# Reading a minibinder interface, one side chain at a time

The target is an anti-sigma factor antagonist from Streptomyces, or possibly one domain of it. The binder is a 70-residue miniprotein.

Target sequence: MGISDPSFGLRHRVVEGLTVLTLHGELDAWADQELEPCLREFLDRSGSDVVVDLRQVTFLDAGGLRLLVRIRNRTAAGGRTLRLVRSAPRVWRVMALTRLDRSFTVLDALPAELEVPDDDDVPA

Starting binder: PYGIELVAREEVDMDDGGPVYVVILYVYDENGQMVFIFFREVESLEDEEEVERAREEVIEEFEEWLKENQ

Computed backbone of the complex, before any changes:
């Protein structure tokens, strides 16, 4: 196998019944294909509202947009709310160009209650 | 059966403030929910041949997806 590991990924956590999905890396057609089964299984089992954190995404093209649409549609199917935390402007460009950003509730930052306070801190 | 909305429009590039021209195919399912998006940047909306080619390309991309996902 001459191809390296994918340069994208997904992490998730639940905070007070709310799901925070953190996507990172290059979101393209490959990411859409590889992450779809995991997202489908996870989102279909979870009944919680969803926040997708895009701050660690480094690249986004049409394939990545399709991934975001899948997430939106699966969360909507369960009657759940979905919010996106905006990526860096250069990455966000395709959301603006396609006006897909208008199909989402967009946040400039992850709400403080959803940050895992002191997750990076060592307890005394 | 899918619904489609095919548009061509000018946007402002977030990086340099210059014009960007895009041809976009929005695809909707039978409930009217958007399920796919395809797009191409073009040099000008006034070049009818370039715009028509971009339209054909986004439609072809969608049709290729349909073949792979049926």
């Amino acid at each position: 196998m001459g191809i390296s590991d994918p340069s994208f990924g997904l992490r998730h956590r639940v905070v007070e019944g709310l799901t925070v999905l953190t996507l990172h890396g290059e979101l393209d057609a490959w990411a859409d294909q590889e992450l779809e089964p995991c997202l489908r299984e996870f989102l279909d089992r979870s009944g919680s509202d969803v926040v997708v954190d895009l701050r660690q995404v480094t690249f986004l093209d049409a394939g990545g947009l399709r991934l975001l649409v899948r997430i939106r549609n699966r969360t909507a199917a369960g009657g759940r709310t979905l919010r996106l935390v905006r990526s860096a402007p250069r990455v966000w460009r395709v959301m603006a160009l396609t006006r897909l950003d208008r199909s989402f509730t967009v946040l400039d930052a992850l709400p403080a209650e959803l940050e895992v306070p002191d997750d990076d801190d060592v307890p005394a | 059966p899918y619904g489609i909305e095919l548009v061509a429009r000018e946007e402002v590039d977030m990086d340099d403030g210059g014009p960007v021209y895009v041809v976009i195919l929005y695809v909707y399912d039978e409930n009217g929910q958007m399920v796919f998006i395809f797009f191409r940047e073009v040099e000008s909306l006034e070049d009818e041949e370039e715009v028509e080619r971009a339209r054909e390309e986004v439609i072809e991309e969608f049709e290729e997806w349909l073949k792979e996902n049926q």

The site is mostly helical. One stretch of the target contributes A62, L65, R66 and N73, while another runs from P89 through R90, R93, L97, T98 and R99 to L100. The binder meets this mix of nonpolar side chains and arginines with three strands and their loops.

All structures and binding effects here are computed predictions, not experimental measurements. Each variant makes one edit to the baseline, the best design so far.

## 1. Y26H

Binder Y26, on strand 2, hydrogen-bonds to the backbone of target T98. The model says Y26H greatly weakens the interface. Histidine only grazes T98, and the backbone hydrogen bond from binder M34 shifts from target N73 to R72. The shorter ring probably cannot reach as far as the tyrosine hydroxyl does. Y26 stays.

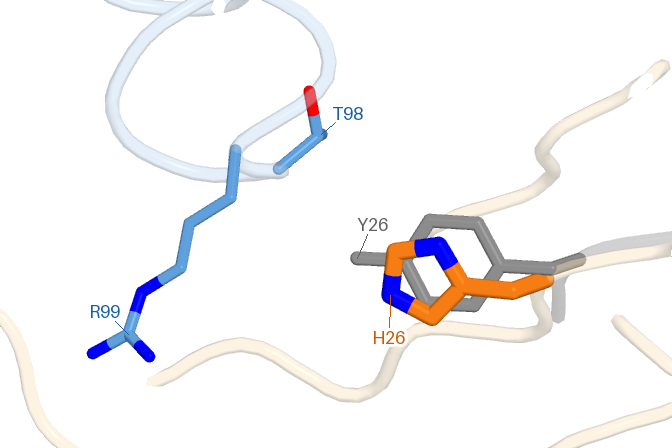
Y26H beside target T98 and R99, with the old side chain in gray, the new one in orange and target residues in blue. Here and below, any dashes link polar atoms that lie close in one sampled model; the text goes by what most predictions agree on, which may be fewer bonds.

## 2. M34V

In a binder loop, M34 rests against target L100 and makes a backbone hydrogen bond to N73. With M34V, the binder is predicted to bind more weakly than the baseline. Valine still meets L100, but the hydrogen bond moves to target R72. A short, branched side chain may seat this loop less well than flexible methionine, which is kept.

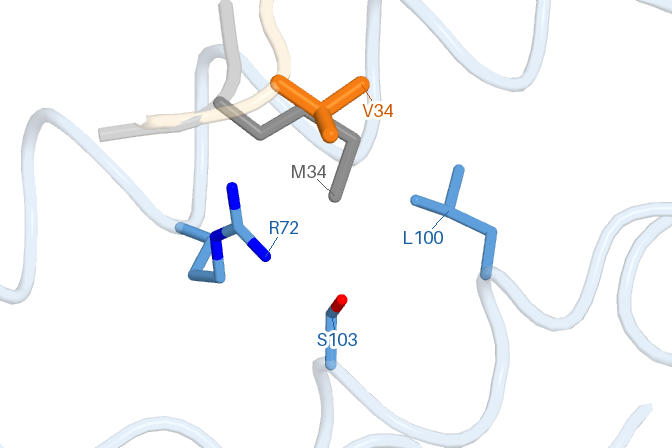
M34V with target R72, L100 and S103.

## 3. D15L

Binder D15, in another loop, forms a salt bridge with target R90. In silico, D15L should raise affinity. Leucine lies against target P89, R90 and R93. Binder D13 and M14 also gain packing against R93, as does binder W65 against target R66.

An arginine has a hydrocarbon stem beneath its charged tip, and covering those stems and the proline is plausibly worth more than an exposed salt bridge. D15L joins the baseline.

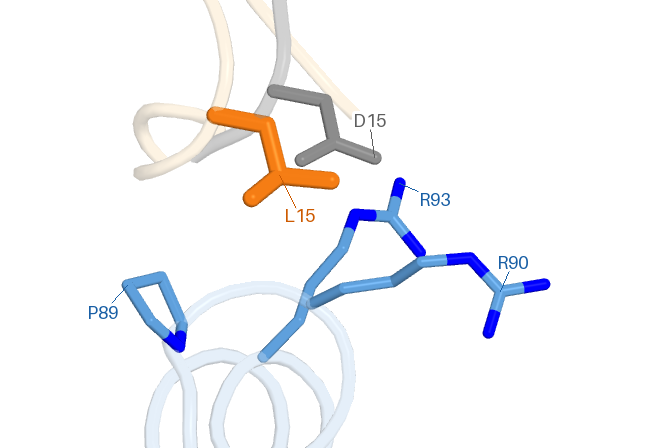
D15L with target P89, R90 and R93.

## 4. I37A

On strand 3, binder I37 nestles against target T98 and L100. The model says I37A weakens the interface severely. Alanine only brushes target A62, L65 and T98. Binder M34 also loses its hydrogen bond to target N73, and binder F39 loses its packing against target L65. The small side chain likely leaves a nonpolar space underfilled, so the edit is dropped.

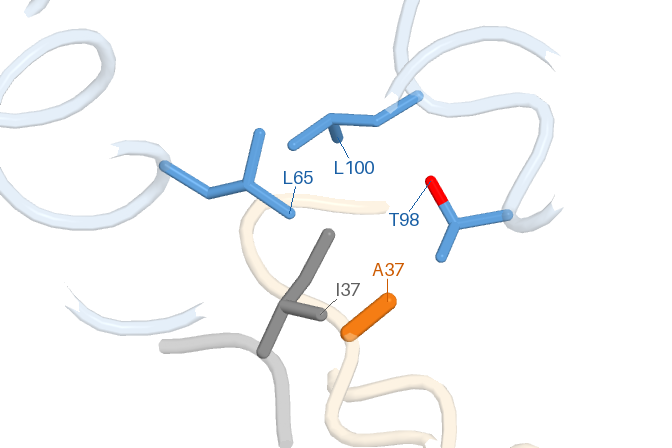
I37A with target L65, T98 and L100.

## 5. F38D

Next along the strand, binder F38 has no stable contact with the target. The F38D variant is predicted to bind far more strongly than the baseline. Aspartate forms a salt bridge with target R66, which also gains a salt bridge to binder E61 and a backbone hydrogen bond with binder I37, while parting from binder W65. I37 adds packing against target L65.

Replacing a bulky ring with a small acid may let the strand settle closer to R66. F38D is carried forward alongside D15L.

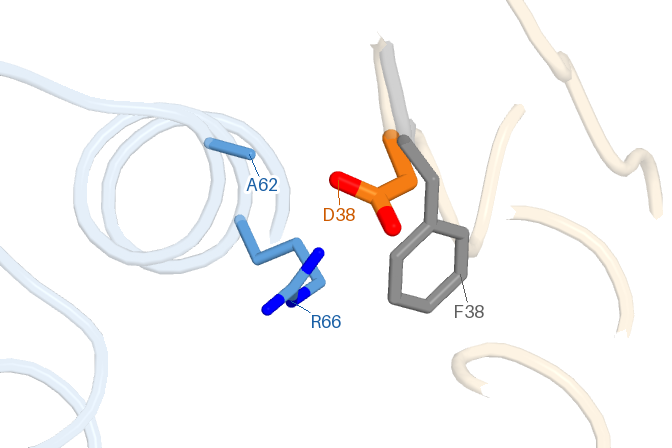
F38D with target A62 and R66.

## 6. E11D

Binder E11, on strand 1, touches target L97 and forms a salt bridge with R99. In silico, E11D should make little difference to affinity. The shorter acid keeps the bridge and gives up L97, which binder E41 now touches. Either length seems adequate, and the baseline keeps E11.

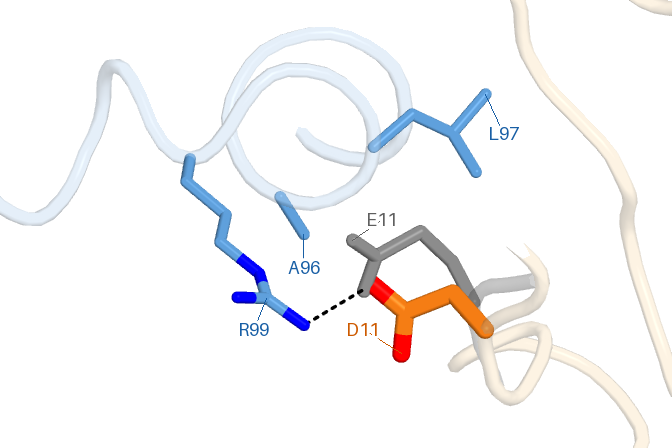
E11D with target A96, L97 and R99.

## 7. I37F

Binder I37 now sits against target L65, T98 and L100, with a backbone hydrogen bond to R66. The model says I37F weakens the interface. Phenylalanine keeps all of these but L100. Meanwhile, binder V22 loses its packing against target L97, and binder F39 against target L65. The larger ring probably fits poorly and disturbs its neighbors, so I37 stays.

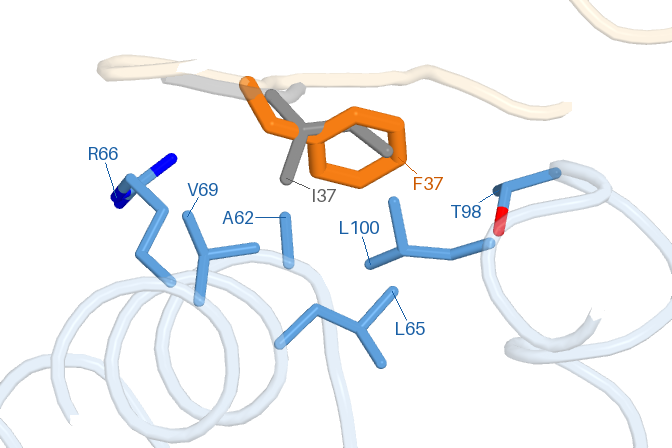
I37F with target A62, L65, R66, V69, T98 and L100.

## 8. Q33S

Binder loop residue Q33 leans on target N73. With Q33S, predicted binding is about as strong as the baseline's. Serine hardly reaches N73, which suggests that the glutamine contact contributes little. The edit is not kept.

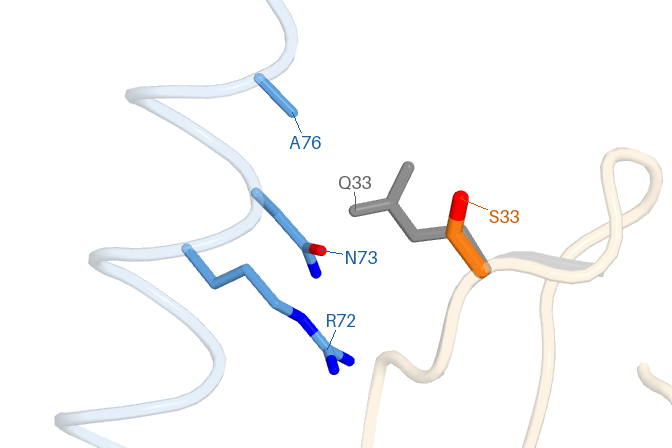
Q33S with target R72, N73 and A76.

## 9. Q33Y

Q33Y puts an aromatic ring in place of the same glutamine beside target N73. In silico, affinity should stay about level. Tyrosine only skims target N73 and A76, apparently finding nowhere to bury its extra surface. The baseline is unchanged.

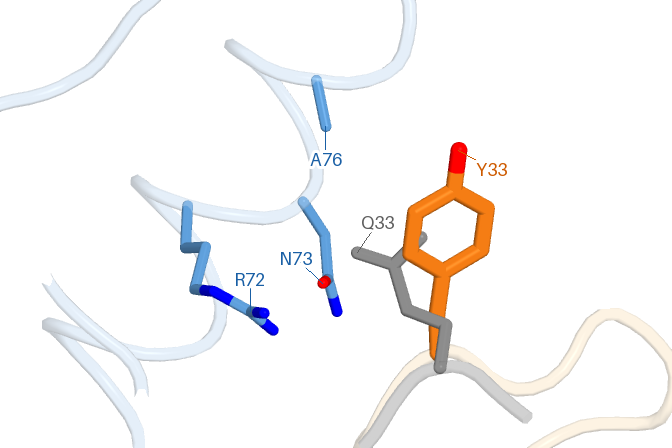
Q33Y with target R72, N73 and A76.

## 10. E61S

From the binder's helix, E61 makes a salt bridge with target R66. The model says E61S leaves the interface about as strong as before. Serine scarcely touches R66, and the bridge from binder D38 to R66 disappears too.

This complicates the reading of F38D. If those bridges can go at so little cost, its benefit may owe more to removing the phenylalanine or reseating the strand. E61 remains in the baseline.

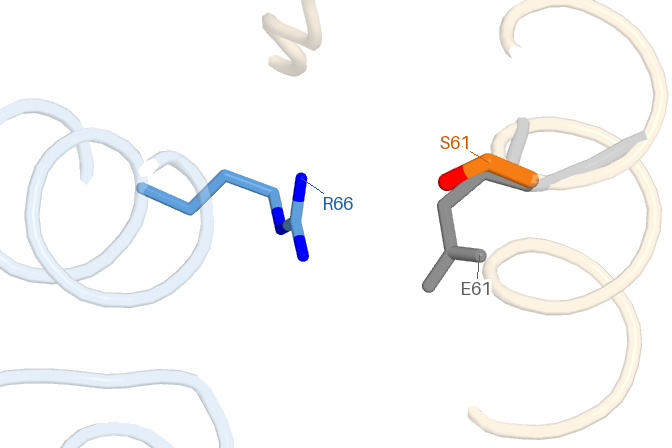
E61S with target R66.

## 11. I37R

I37R places a long, charged side chain where binder I37 meets target L65, T98 and L100. This variant is predicted to bind far more weakly than the baseline. The model cannot place it on the target with confidence, so there are no new contacts to interpret. Burying a positive charge in a largely nonpolar spot, on a surface already rich in arginine, is the likely problem. The edit is dropped.

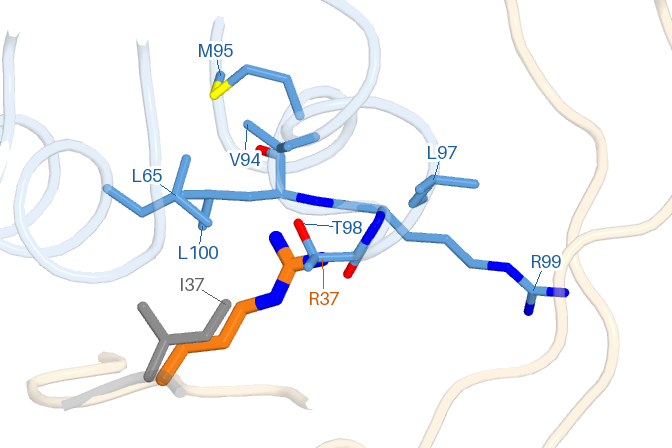
I37R laid onto the baseline's pose, with target residues including L65, V94, T98 and L100.

## 12. M14E

Binder loop residue M14 lies against target P89, W92 and R93. In silico, M14E should leave affinity roughly unchanged. Glutamate touches target A96 instead and comes near the like charge of target D101. These contacts look less favorable and do not explain the even result. M14 stays.

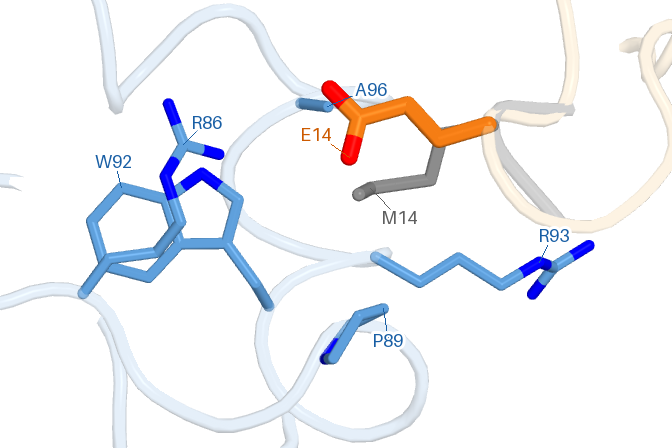
M14E with target R86, P89, W92, R93 and A96.

## 13. I24A

On strand 2, binder I24 contacts target T98. The model says I24A largely preserves the strength of the interface. Alanine makes no lasting contact, but binder R9 gains hydrogen bonds to the backbone of target L97 and T98, and binder E11 packs against target R99. These gains may offset the loss. The baseline keeps I24.

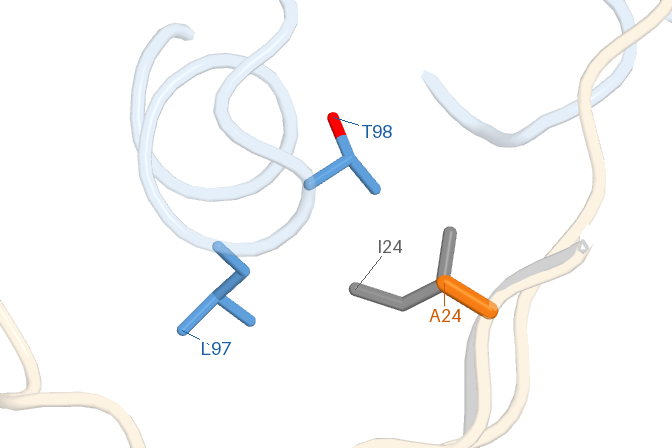
I24A with target L97 and T98.

## 14. Q33E

Q33E turns the binder glutamine that rests on target N73 into an acid. This binder is expected to bind about as strongly as the baseline. Glutamate forms a salt bridge with target R72, but an exposed pair may gain little over the same charges surrounded by water. Q33 is retained.

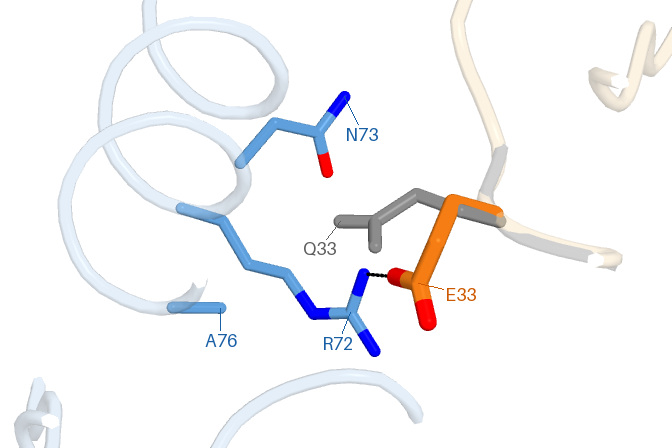
Q33E with target R72, N73 and A76.

## 15. L45F

Binder L45 sits in a loop and makes no consistent contact with the target. In silico, L45F should not noticeably alter affinity. Phenylalanine makes none either, presumably because the position is too far from the site. The edit is not carried forward.

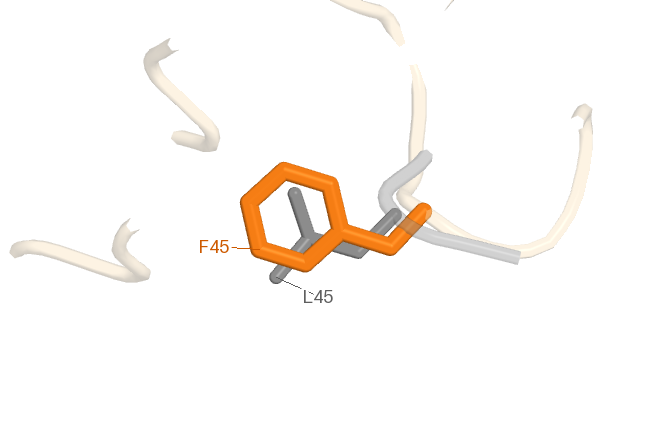
L45F, with no target residue close enough to be drawn.

## 16. L15M

Binder L15 covers target P89, R90 and R93. The model says L15M leaves the interface about equally strong. Methionine keeps the packing against P89 and R90, though not R93. This fits the idea that the position rewards nonpolar contact without demanding one exact shape. Leucine stays.

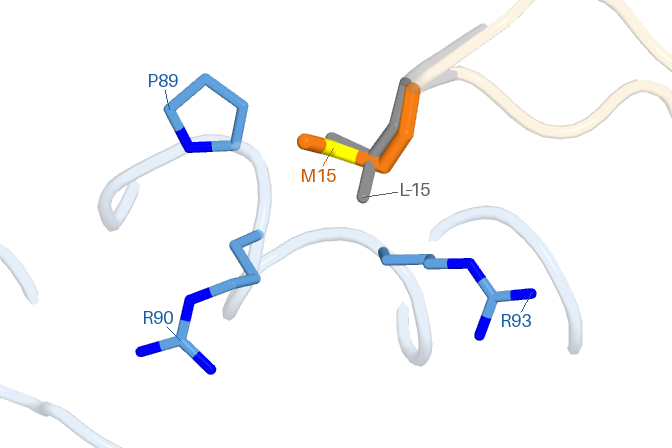
L15M with target P89, R90 and R93.

## 17. E41G

Binder E41, on strand 3, forms a salt bridge with target R93. With E41G, predicted binding roughly matches the baseline's. Glycine has no stable contact with the target, and binder V22 loses its packing against target L97. No new contact accounts for the tolerance, though binder D13 still pairs with R93 and may make E41 dispensable. The baseline stands.

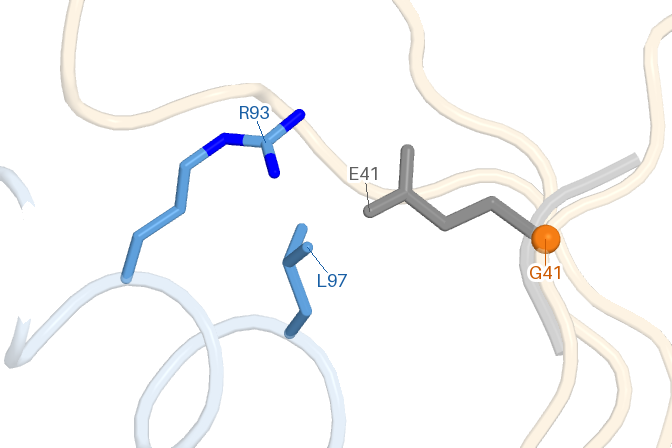
E41G with target R93 and L97.

## The resulting design

The best design carries D15L and F38D. It is predicted to bind far more strongly than the start, and its modelled interface is a confident one.

Final binder: PYGIELVAREEVDMLDGGPVYVVILYVYDENGQMVFIDFREVESLEDEEEVERAREEVIEEFEEWLKENQ

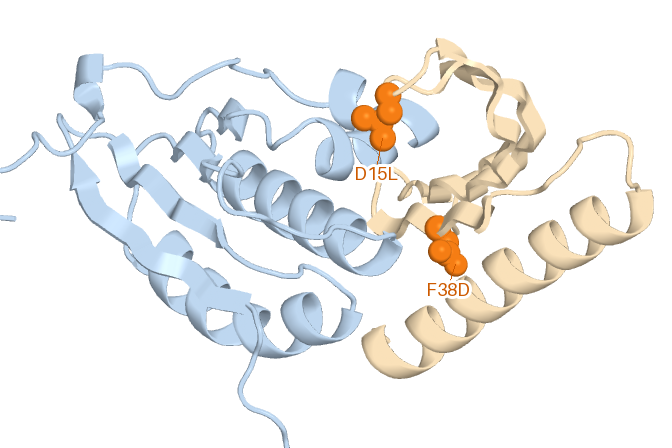
The whole final complex, with the target in pale blue, the binder in pale orange and the side chains changed by D15L and F38D as orange spheres.

## What this target wants

The predictions favor a close fit around target L65, T98 and L100. Isoleucine is the best of the residues tried at binder position 37, where shrinking to alanine or adding arginine's charge is very costly, and an aromatic ring also loses ground. Nearby, they favor tyrosine at binder position 26, reaching the backbone of target T98, and methionine over valine at position 34. Binder V20, V22 and F39 add nonpolar contacts, but no variant tests them.

Around the target's arginines, the preferred chemistry depends on the spot. Binder position 15 does best with leucine or methionine lying along target P89 and R90, whereas position 38, beside target R66, does far better with a small acid than with phenylalanine.

Individual salt bridges are a poor guide to predicted affinity here: adding one at binder position 33 or removing one at 41 or 61 changes little. Binder positions 11, 14, 24 and 45 also tolerate the single edits tried. Overall, the predictions favor keeping I37, Y26 and M34, placing a nonpolar side chain at 15 and aspartate at 38, and avoiding a gap, excess bulk or a buried positive charge at 37.